Scientist: How does a nanobody grip a largely helical surface where acidic and basic side chains crowd around small hydrophobic patches? The target is a DUF7344 domain-containing protein from Natronosalvus.

Target sequence: MDLIFTALSAGPRRRVLAELYDQPVDGVQVPEAILNDGEERRDLEIALYHKHLPLLDDYGFIDWDPKTNRVAKGRRFDDLQPVLESFNDQADEVSIPCPREAQS

Starting nanobody: QVQLVESGGGLVQAGGSLRLSCTASGRTSSIFNMAWFRQAPGKEREFLATVYLKKDVTYYMDSVKGRFTISRDKGKNTVYLQMDSLKPEDTAVYYCTAELRDNFGYKYWGQGTQVTVSS

Predicted complex (target, then binder):
């Protein structure tokens, strides 16, 4: 439980995990798959490499290939499934007609 | 609790090399990530390089990429920073840091070692 709480306690980590939940086949390419509009790519890269990807990989929730920067589900990813399912249901329900600008 | 001790700082001429060491003690089995920072007088601390210990993944800021190399001694909790082609702009106090998987959010710091590059 403490590992799950820690994994989900930061935005970039939640975005990586949610993206993996939605991608059943080959994982995702970082930082591209999780870069938000208006977010600095360089700042996200530093945070991912310095902190977030090492933490998630060490916990076993992802399997990070540092040569390609692809991230796949790790051996412990299934422990997160129920929580991520709840988040994705919530995200789908708040889809608004005016996309990214409406949220600002 | 973790303690970090840096060594290897000193005075070197521009173009020269130094190798810094950082040895961790205490609850070292929980360390998953170690990094190097520096702070020049009157400036903010600057992140330089990091190593993810499980996979030996390194990452470097552009200011030092190609000149600095982070490495570690397997079987010990020691990381190194090899600094080549040193410039006067590299003059700073260099700090080692560690992050523990079971105390996430807290970064442990060494006391620093002075590096001075003369022209």
């Amino acid at each position: 439980m403490d590992l799950i709480f820690t994994a989900l306690s930061a935005g970039p980590r939640r975005r990586v995990l949610a993206e993996l939940y939605d991608q059943p086949v080959d994982g995702v390419q970082v930082p591209e798959a999780i870069l938000n509009d208006g977010e600095e790519r360089r700042d996200l890269e530093i945070a991912l490499y310095h902190k977030h990807l090492p933490l998630l990989d060490d916990y076993g929730f992802i399997d990070w290939d540092p040569k390609t920067n692809r991230v796949a589900k790790g051996r412990r990813f299934d422990d997160l499934q129920p929580v991520l399912e709840s988040f994705n249901d919530q995200a789908d329900e708040v889809s608004i007609p005016c996309p990214r600008e409406a949220q600002s | 609790q973790v303690q970090l001790v840096e060594s290897g700082g000193g005075l070197v001429q521009a173009g020269g090399s130094l190798r810094l060491s950082c040895t961790a003690s205490g609850r070292t089995s929980s360390i998953f990530n170690m990094a190097w920072f520096r702070q020049a007088p009157g400036k903010e601390r600057e992140f330089l390089a990091t190593v993810y210990l499980k996979k030996d993944v390194t990452y470097y800021m552009d200011s030092v990429k190609g000149r600095f190399t982070i490495s570690r001694d397997k079987g010990k909790n020691t990381v190194y920073l090899q600094m080549d082609s040193l410039k006067p702009e590299d003059t700073a106090v260099y700090y080692c840091t560690a992050e523990l998987r079971d105390n996430f959010g807290y970064k442990y710091w060494g006391q620093g070692t002075q590096v001075t590059v003369s022209s």

Colleague: It has to cover those patches while accommodating the charges. Every structure and binding outcome here comes from prediction, and none from measurement. Numbering runs sequentially along each chain, without an antibody scheme.

Scientist: Binder Tyr52, in CDR2, rests against target Pro54, Asp57, Asp58 and Trp64, hydrogen-bonding to Asp57 and the Asp58 backbone. In which direction does Tyr52Arg push binding?

Colleague: Sharply downward, the predictions say. No reliable pose emerges. Arginine might seem suited to the aspartates, but probably cannot replace the ring's fit.

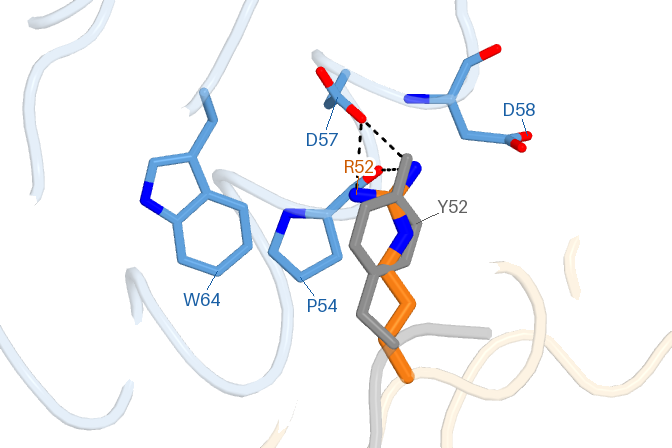
Tyr52Arg beside target Pro54, Asp57, Asp58 and Trp64, with the old side chain gray, the new one orange and target residues blue. These views use one predicted model apiece and draw its polar contacts as dashes; the description keeps to bonds found in a majority of the models.

Scientist: Binder Phe32, in CDR1, lies against target Pro54, Leu55 and Asp58. Before I order Phe32Arg, does it hurt binding?

Colleague: No, it is predicted to help, and becomes the best design so far. Arginine keeps those contacts, plausibly packing with its stem while bringing positive charge near Asp58. Elsewhere, binder Thr50 and Tyr59 gain hydrogen bonds to target His50 and Glu45 respectively, and binder Glu99 pairs with target Lys51, while binder Lys54 loses its bonds to target Asp57.

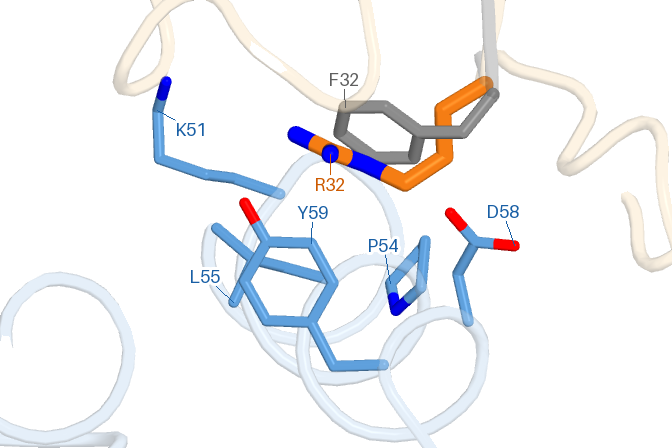
Phe32Arg near target Pro54, Leu55 and Asp58.

Scientist: True or false: Arg32Trp, against those same residues, strengthens binding.

Colleague: False; predicted binding is far weaker. Tryptophan touches the same patch, but the pose shifts. Binder Asn33 and Thr50 lose hydrogen bonds to target His50, and binder Phe47 leaves target Ile46. The rigid bulk may be hard to accommodate.

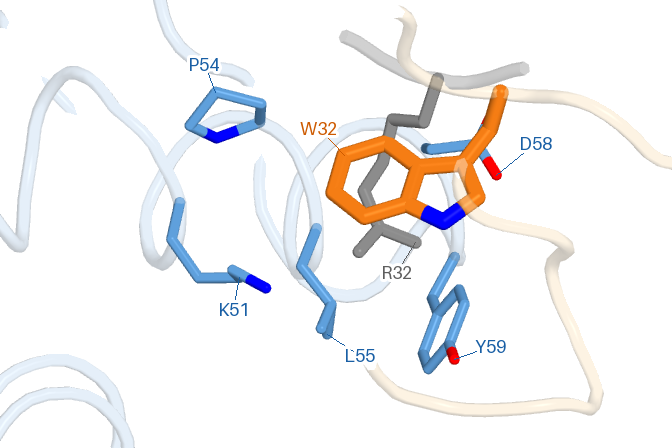
Arg32Trp near target Pro54, Leu55 and Asp58.

Scientist: Tyr52Phe keeps the binder's ring against target Pro54 and Trp64 but removes the hydroxyl. Which way does binding go?

Colleague: Steeply down in the prediction, with no dependable pose. That suggests the hydroxyl's hydrogen bonding matters alongside the packing.

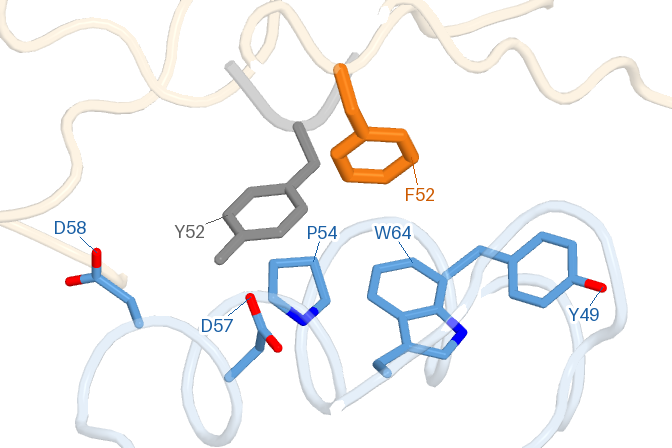
Tyr52Phe with target Tyr49, Pro54, Asp57, Asp58 and Trp64.

Scientist: Binder Thr97, at the base of CDR3, only grazes target His50. Would Thr97Val do harm?

Colleague: Yes, predicted binding suffers. Valine makes no consistent target contact. Despite some new contacts elsewhere, binder Gly105 and Lys107 lose hydrogen bonds to target Lys51 and His50 respectively. Threonine's hydroxyl may help position the loop.

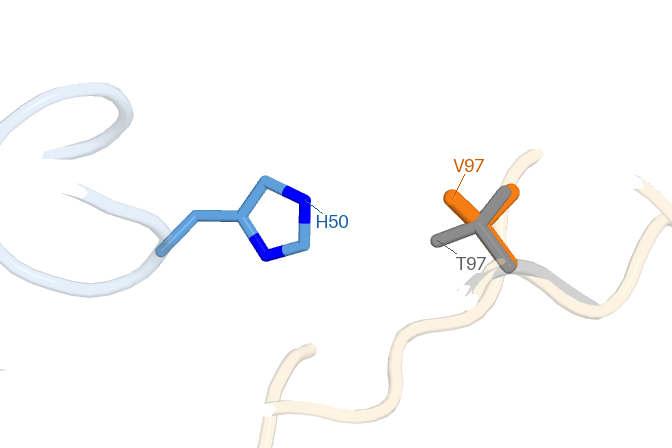
Thr97Val near target His50, with the old binder laid onto the new pose.

Scientist: Binder Val57, in CDR2, contacts target Tyr49, Trp64 and Pro66. True or false: Val57Ser strengthens binding.

Colleague: True, predicted binding improves, making this the best design so far. Serine keeps only the Pro66 contact in this variant. A small polar residue may sit more comfortably here, but the contacts don't explain the gain.

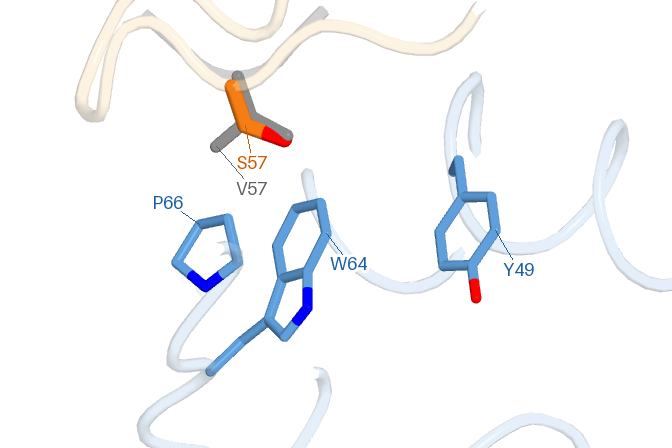
Val57Ser beside target Tyr49, Trp64 and Pro66.

Scientist: Binder Glu99, in CDR3, now lightly touches target His50 and Lys51. Where does Glu99Leu take binding?

Colleague: Far lower, by prediction, and the pose becomes uncertain. Leucine presumably leaves Lys51 facing a hydrocarbon where it had an opposite charge.

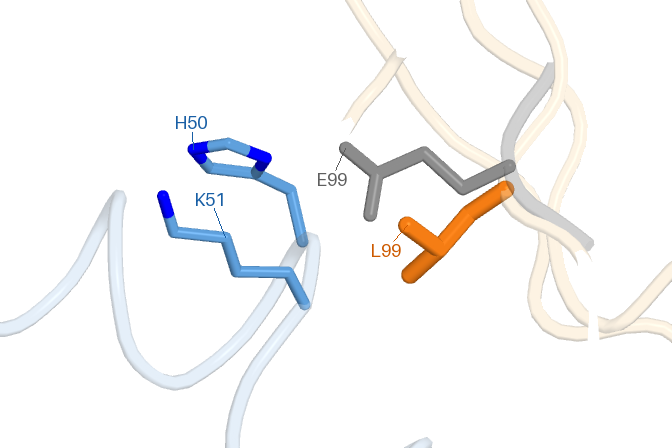
Glu99Leu near target His50 and Lys51.

Scientist: Binder Gly105, also in CDR3, just brushes target Lys51. Before I order Gly105Trp, is there a cost?

Colleague: Yes, binding is expected to weaken. Tryptophan reaches target Pro99, but that contact apparently doesn't repay the added bulk or the loss of glycine's backbone freedom.

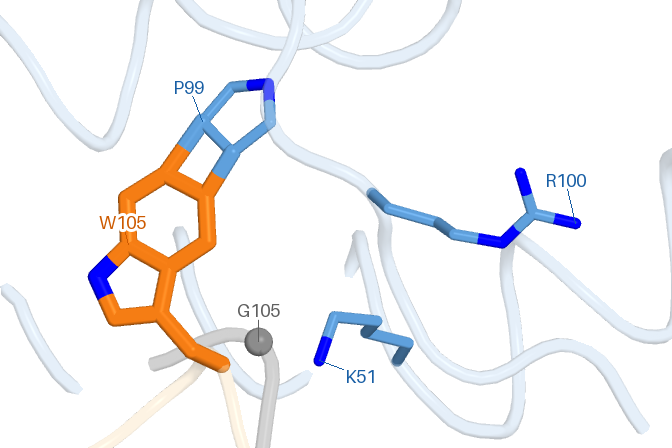
Gly105Trp with target Lys51, Pro99 and Arg100.

Scientist: Binder Tyr52 both packs and hydrogen-bonds at target Asp57 and Asp58. True or false: Tyr52His strengthens binding.

Colleague: False; computed binding falls a long way, without a trustworthy pose. Histidine offers a ring and polar atoms, but likely lacks tyrosine's reach.

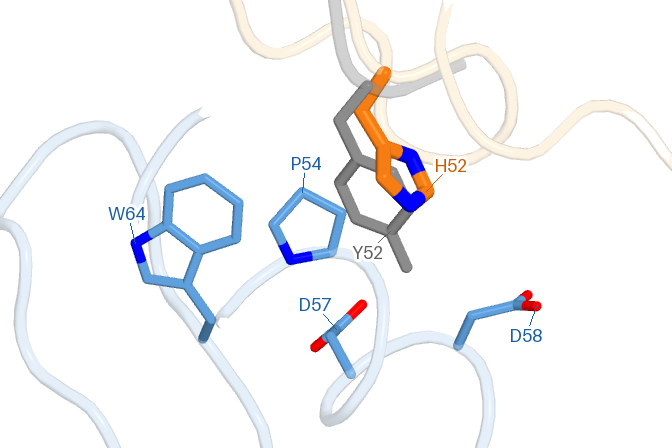
Tyr52His laid onto the earlier design's pose, beside target Pro54, Asp57, Asp58 and Trp64.

Scientist: Glu99Asp shortens the binder's acid that skims target His50 and Lys51. In which direction does it push binding?

Colleague: Nowhere much; the prediction stays put, so glutamate remains. Aspartate only grazes His50. Given the leucine result, charge or polarity seems more important than length.

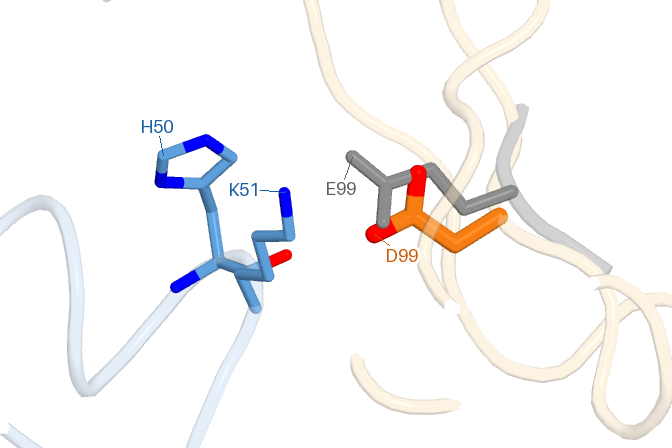
Glu99Asp near target His50 and Lys51.

Scientist: Thr97Gly removes the binder side chain that just meets target His50. Does that hurt?

Colleague: Yes, badly, according to the model. Glycine has no lasting target contact, binder Asn33 and Thr50 lose their hydrogen bonds to His50, and binder Phe47 leaves target Ile46. Threonine probably supports the binding surface, with valine a partial stand-in.

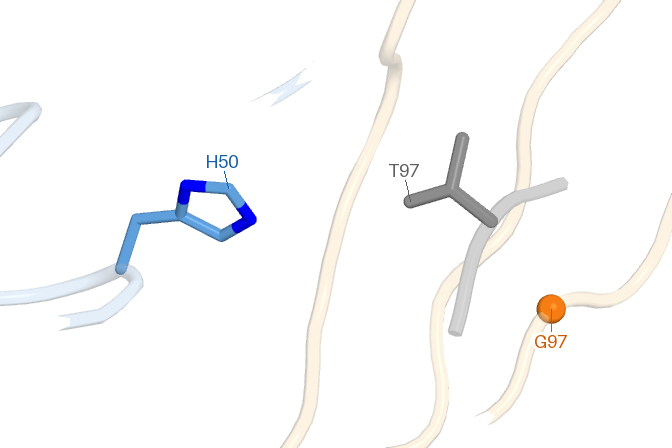
Thr97Gly near target His50.

Scientist: Binder Arg32 covers target Pro54, Leu55 and Asp58. True or false: Arg32Asn strengthens binding.

Colleague: False; predicted binding drops greatly, and no convincing pose remains. Short, neutral asparagine probably supplies neither the packing of phenylalanine and arginine nor arginine's charge.

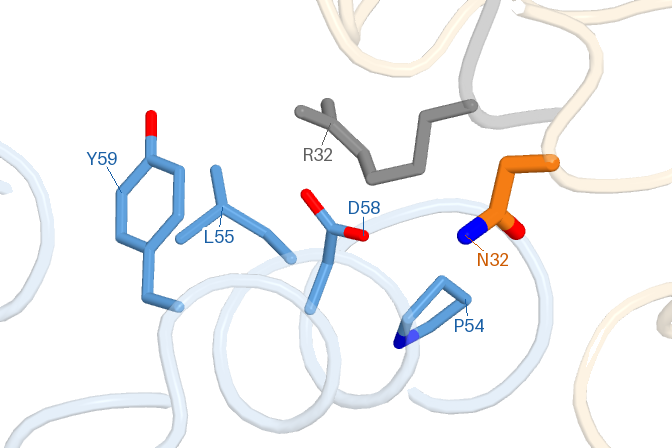
Arg32Asn near target Pro54, Leu55 and Asp58.

Scientist: Binder Lys55, in CDR2, forms salt bridges with target Asp57 and Asp63, hydrogen-bonds to the Trp64 backbone and touches Pro66. Which way does Lys55Tyr move binding?

Colleague: Strongly downward in the model, which finds no reliable pose. Tyrosine cannot form those salt bridges, and this acidic spot likely needs them.

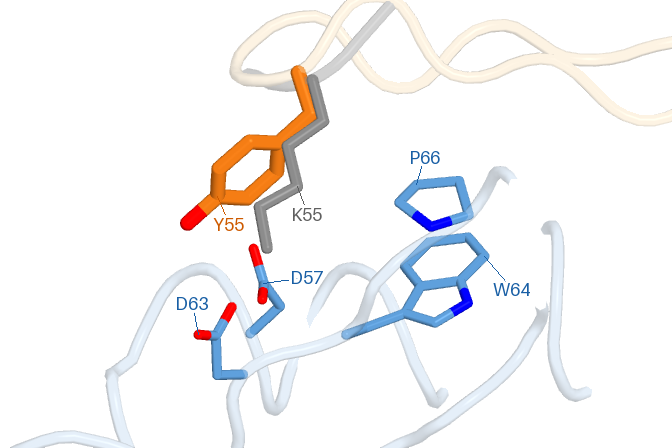
Lys55Tyr laid onto the earlier design's pose, beside target Asp57, Asp63, Trp64 and Pro66.

Scientist: Tyr52Ser keeps a hydroxyl but drops the binder's ring from target Pro54 and Trp64. Before I order it, does binding suffer?

Colleague: Yes, the predicted loss is large, and the pose is unresolved. Serine presumably can neither fill the space nor carry its hydroxyl far enough.

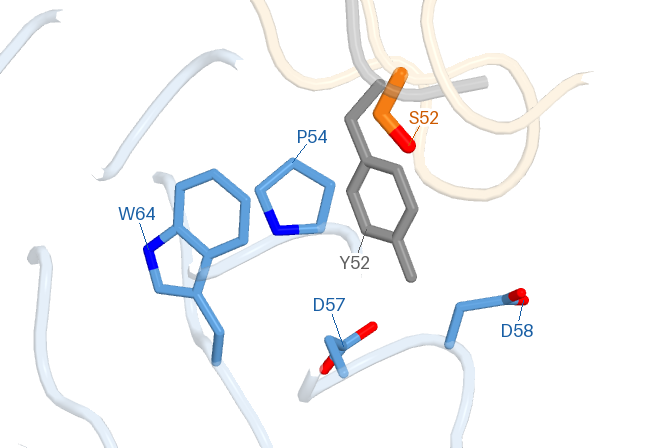
Tyr52Ser laid onto the earlier design's pose, beside target Pro54, Asp57, Asp58 and Trp64.

Scientist: Binder Lys107, in CDR3, hydrogen-bonds to target His50. True or false: Lys107Glu strengthens binding.

Colleague: True, predicted binding improves, and this is now the best design so far. Glutamate also hydrogen-bonds to His50, so no added contact explains it. Negative charge may suit the neighborhood of target Lys51 better.

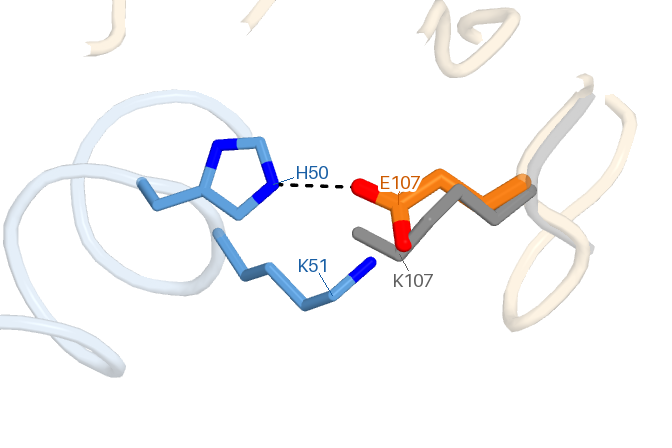
Lys107Glu near target His50 and Lys51.

Scientist: Tyr52Ala leaves a methyl where the binder's tyrosine meets target Pro54, Asp57, Asp58 and Trp64. Where does binding go?

Colleague: Far down, as computed, with no credible pose. Alanine likely forfeits both the packing and the side-chain hydrogen bonding.

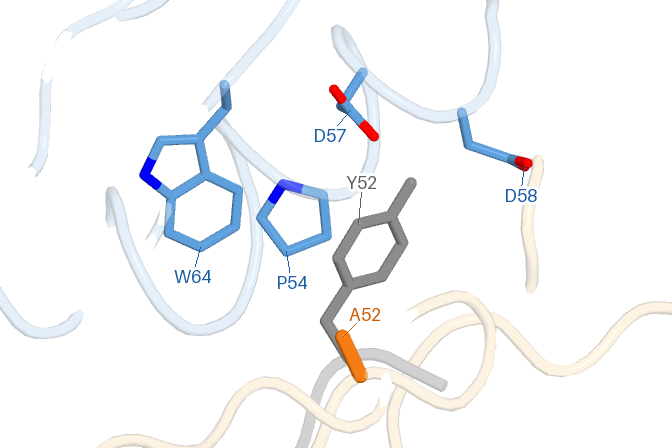
Tyr52Ala laid onto the earlier design's pose, beside target Pro54, Asp57, Asp58 and Trp64.

Scientist: Which design comes out best overall?

Colleague: Phe32Arg/Val57Ser/Lys107Glu, which is predicted to bind far better than the starting nanobody, with a confidently modelled interface.

Final sequence: QVQLVESGGGLVQAGGSLRLSCTASGRTSSIRNMAWFRQAPGKEREFLATVYLKKDSTYYMDSVKGRFTISRDKGKNTVYLQMDSLKPEDTAVYYCTAELRDNFGYEYWGQGTQVTVSS

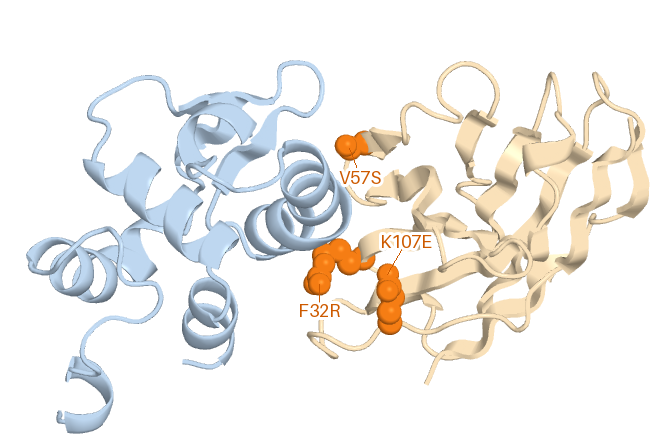
The final complex, with the target pale blue, the binder pale orange and the side chains that differ from the start as orange spheres.

Scientist: So what does this target want from a binder?

Colleague: The predictions favor complementary charges around a closely fitted tyrosine. On the acidic side, they favor binder Tyr52 with both ring and hydroxyl, Lys55 between target Asp57 and Asp63, and long, positive Arg32 across target Pro54, Leu55 and Asp58. Near target His50 and Lys51, they favor acids at binder positions 99 and 107. Small serine suits binder position 57, while Thr97 and Gly105 seem to serve the loop's shape.

Other binder residues contribute contacts but are untested by substitution. Asn33 and Thr50 hydrogen-bond to target His50; Phe47, Tyr59 and Met61 cover target Ile46; and Phe104 meets target Thr6, Arg13 and Leu55. Binder Asp62 and Arg101 pair with target Arg42 and Asp58 respectively.

The predictions argue against replacing binder Tyr52 or Thr97, removing the charge at 55 or 99, shortening 32 to asparagine, and putting tryptophan at 32 or 105, even where the original residue hardly touches the target.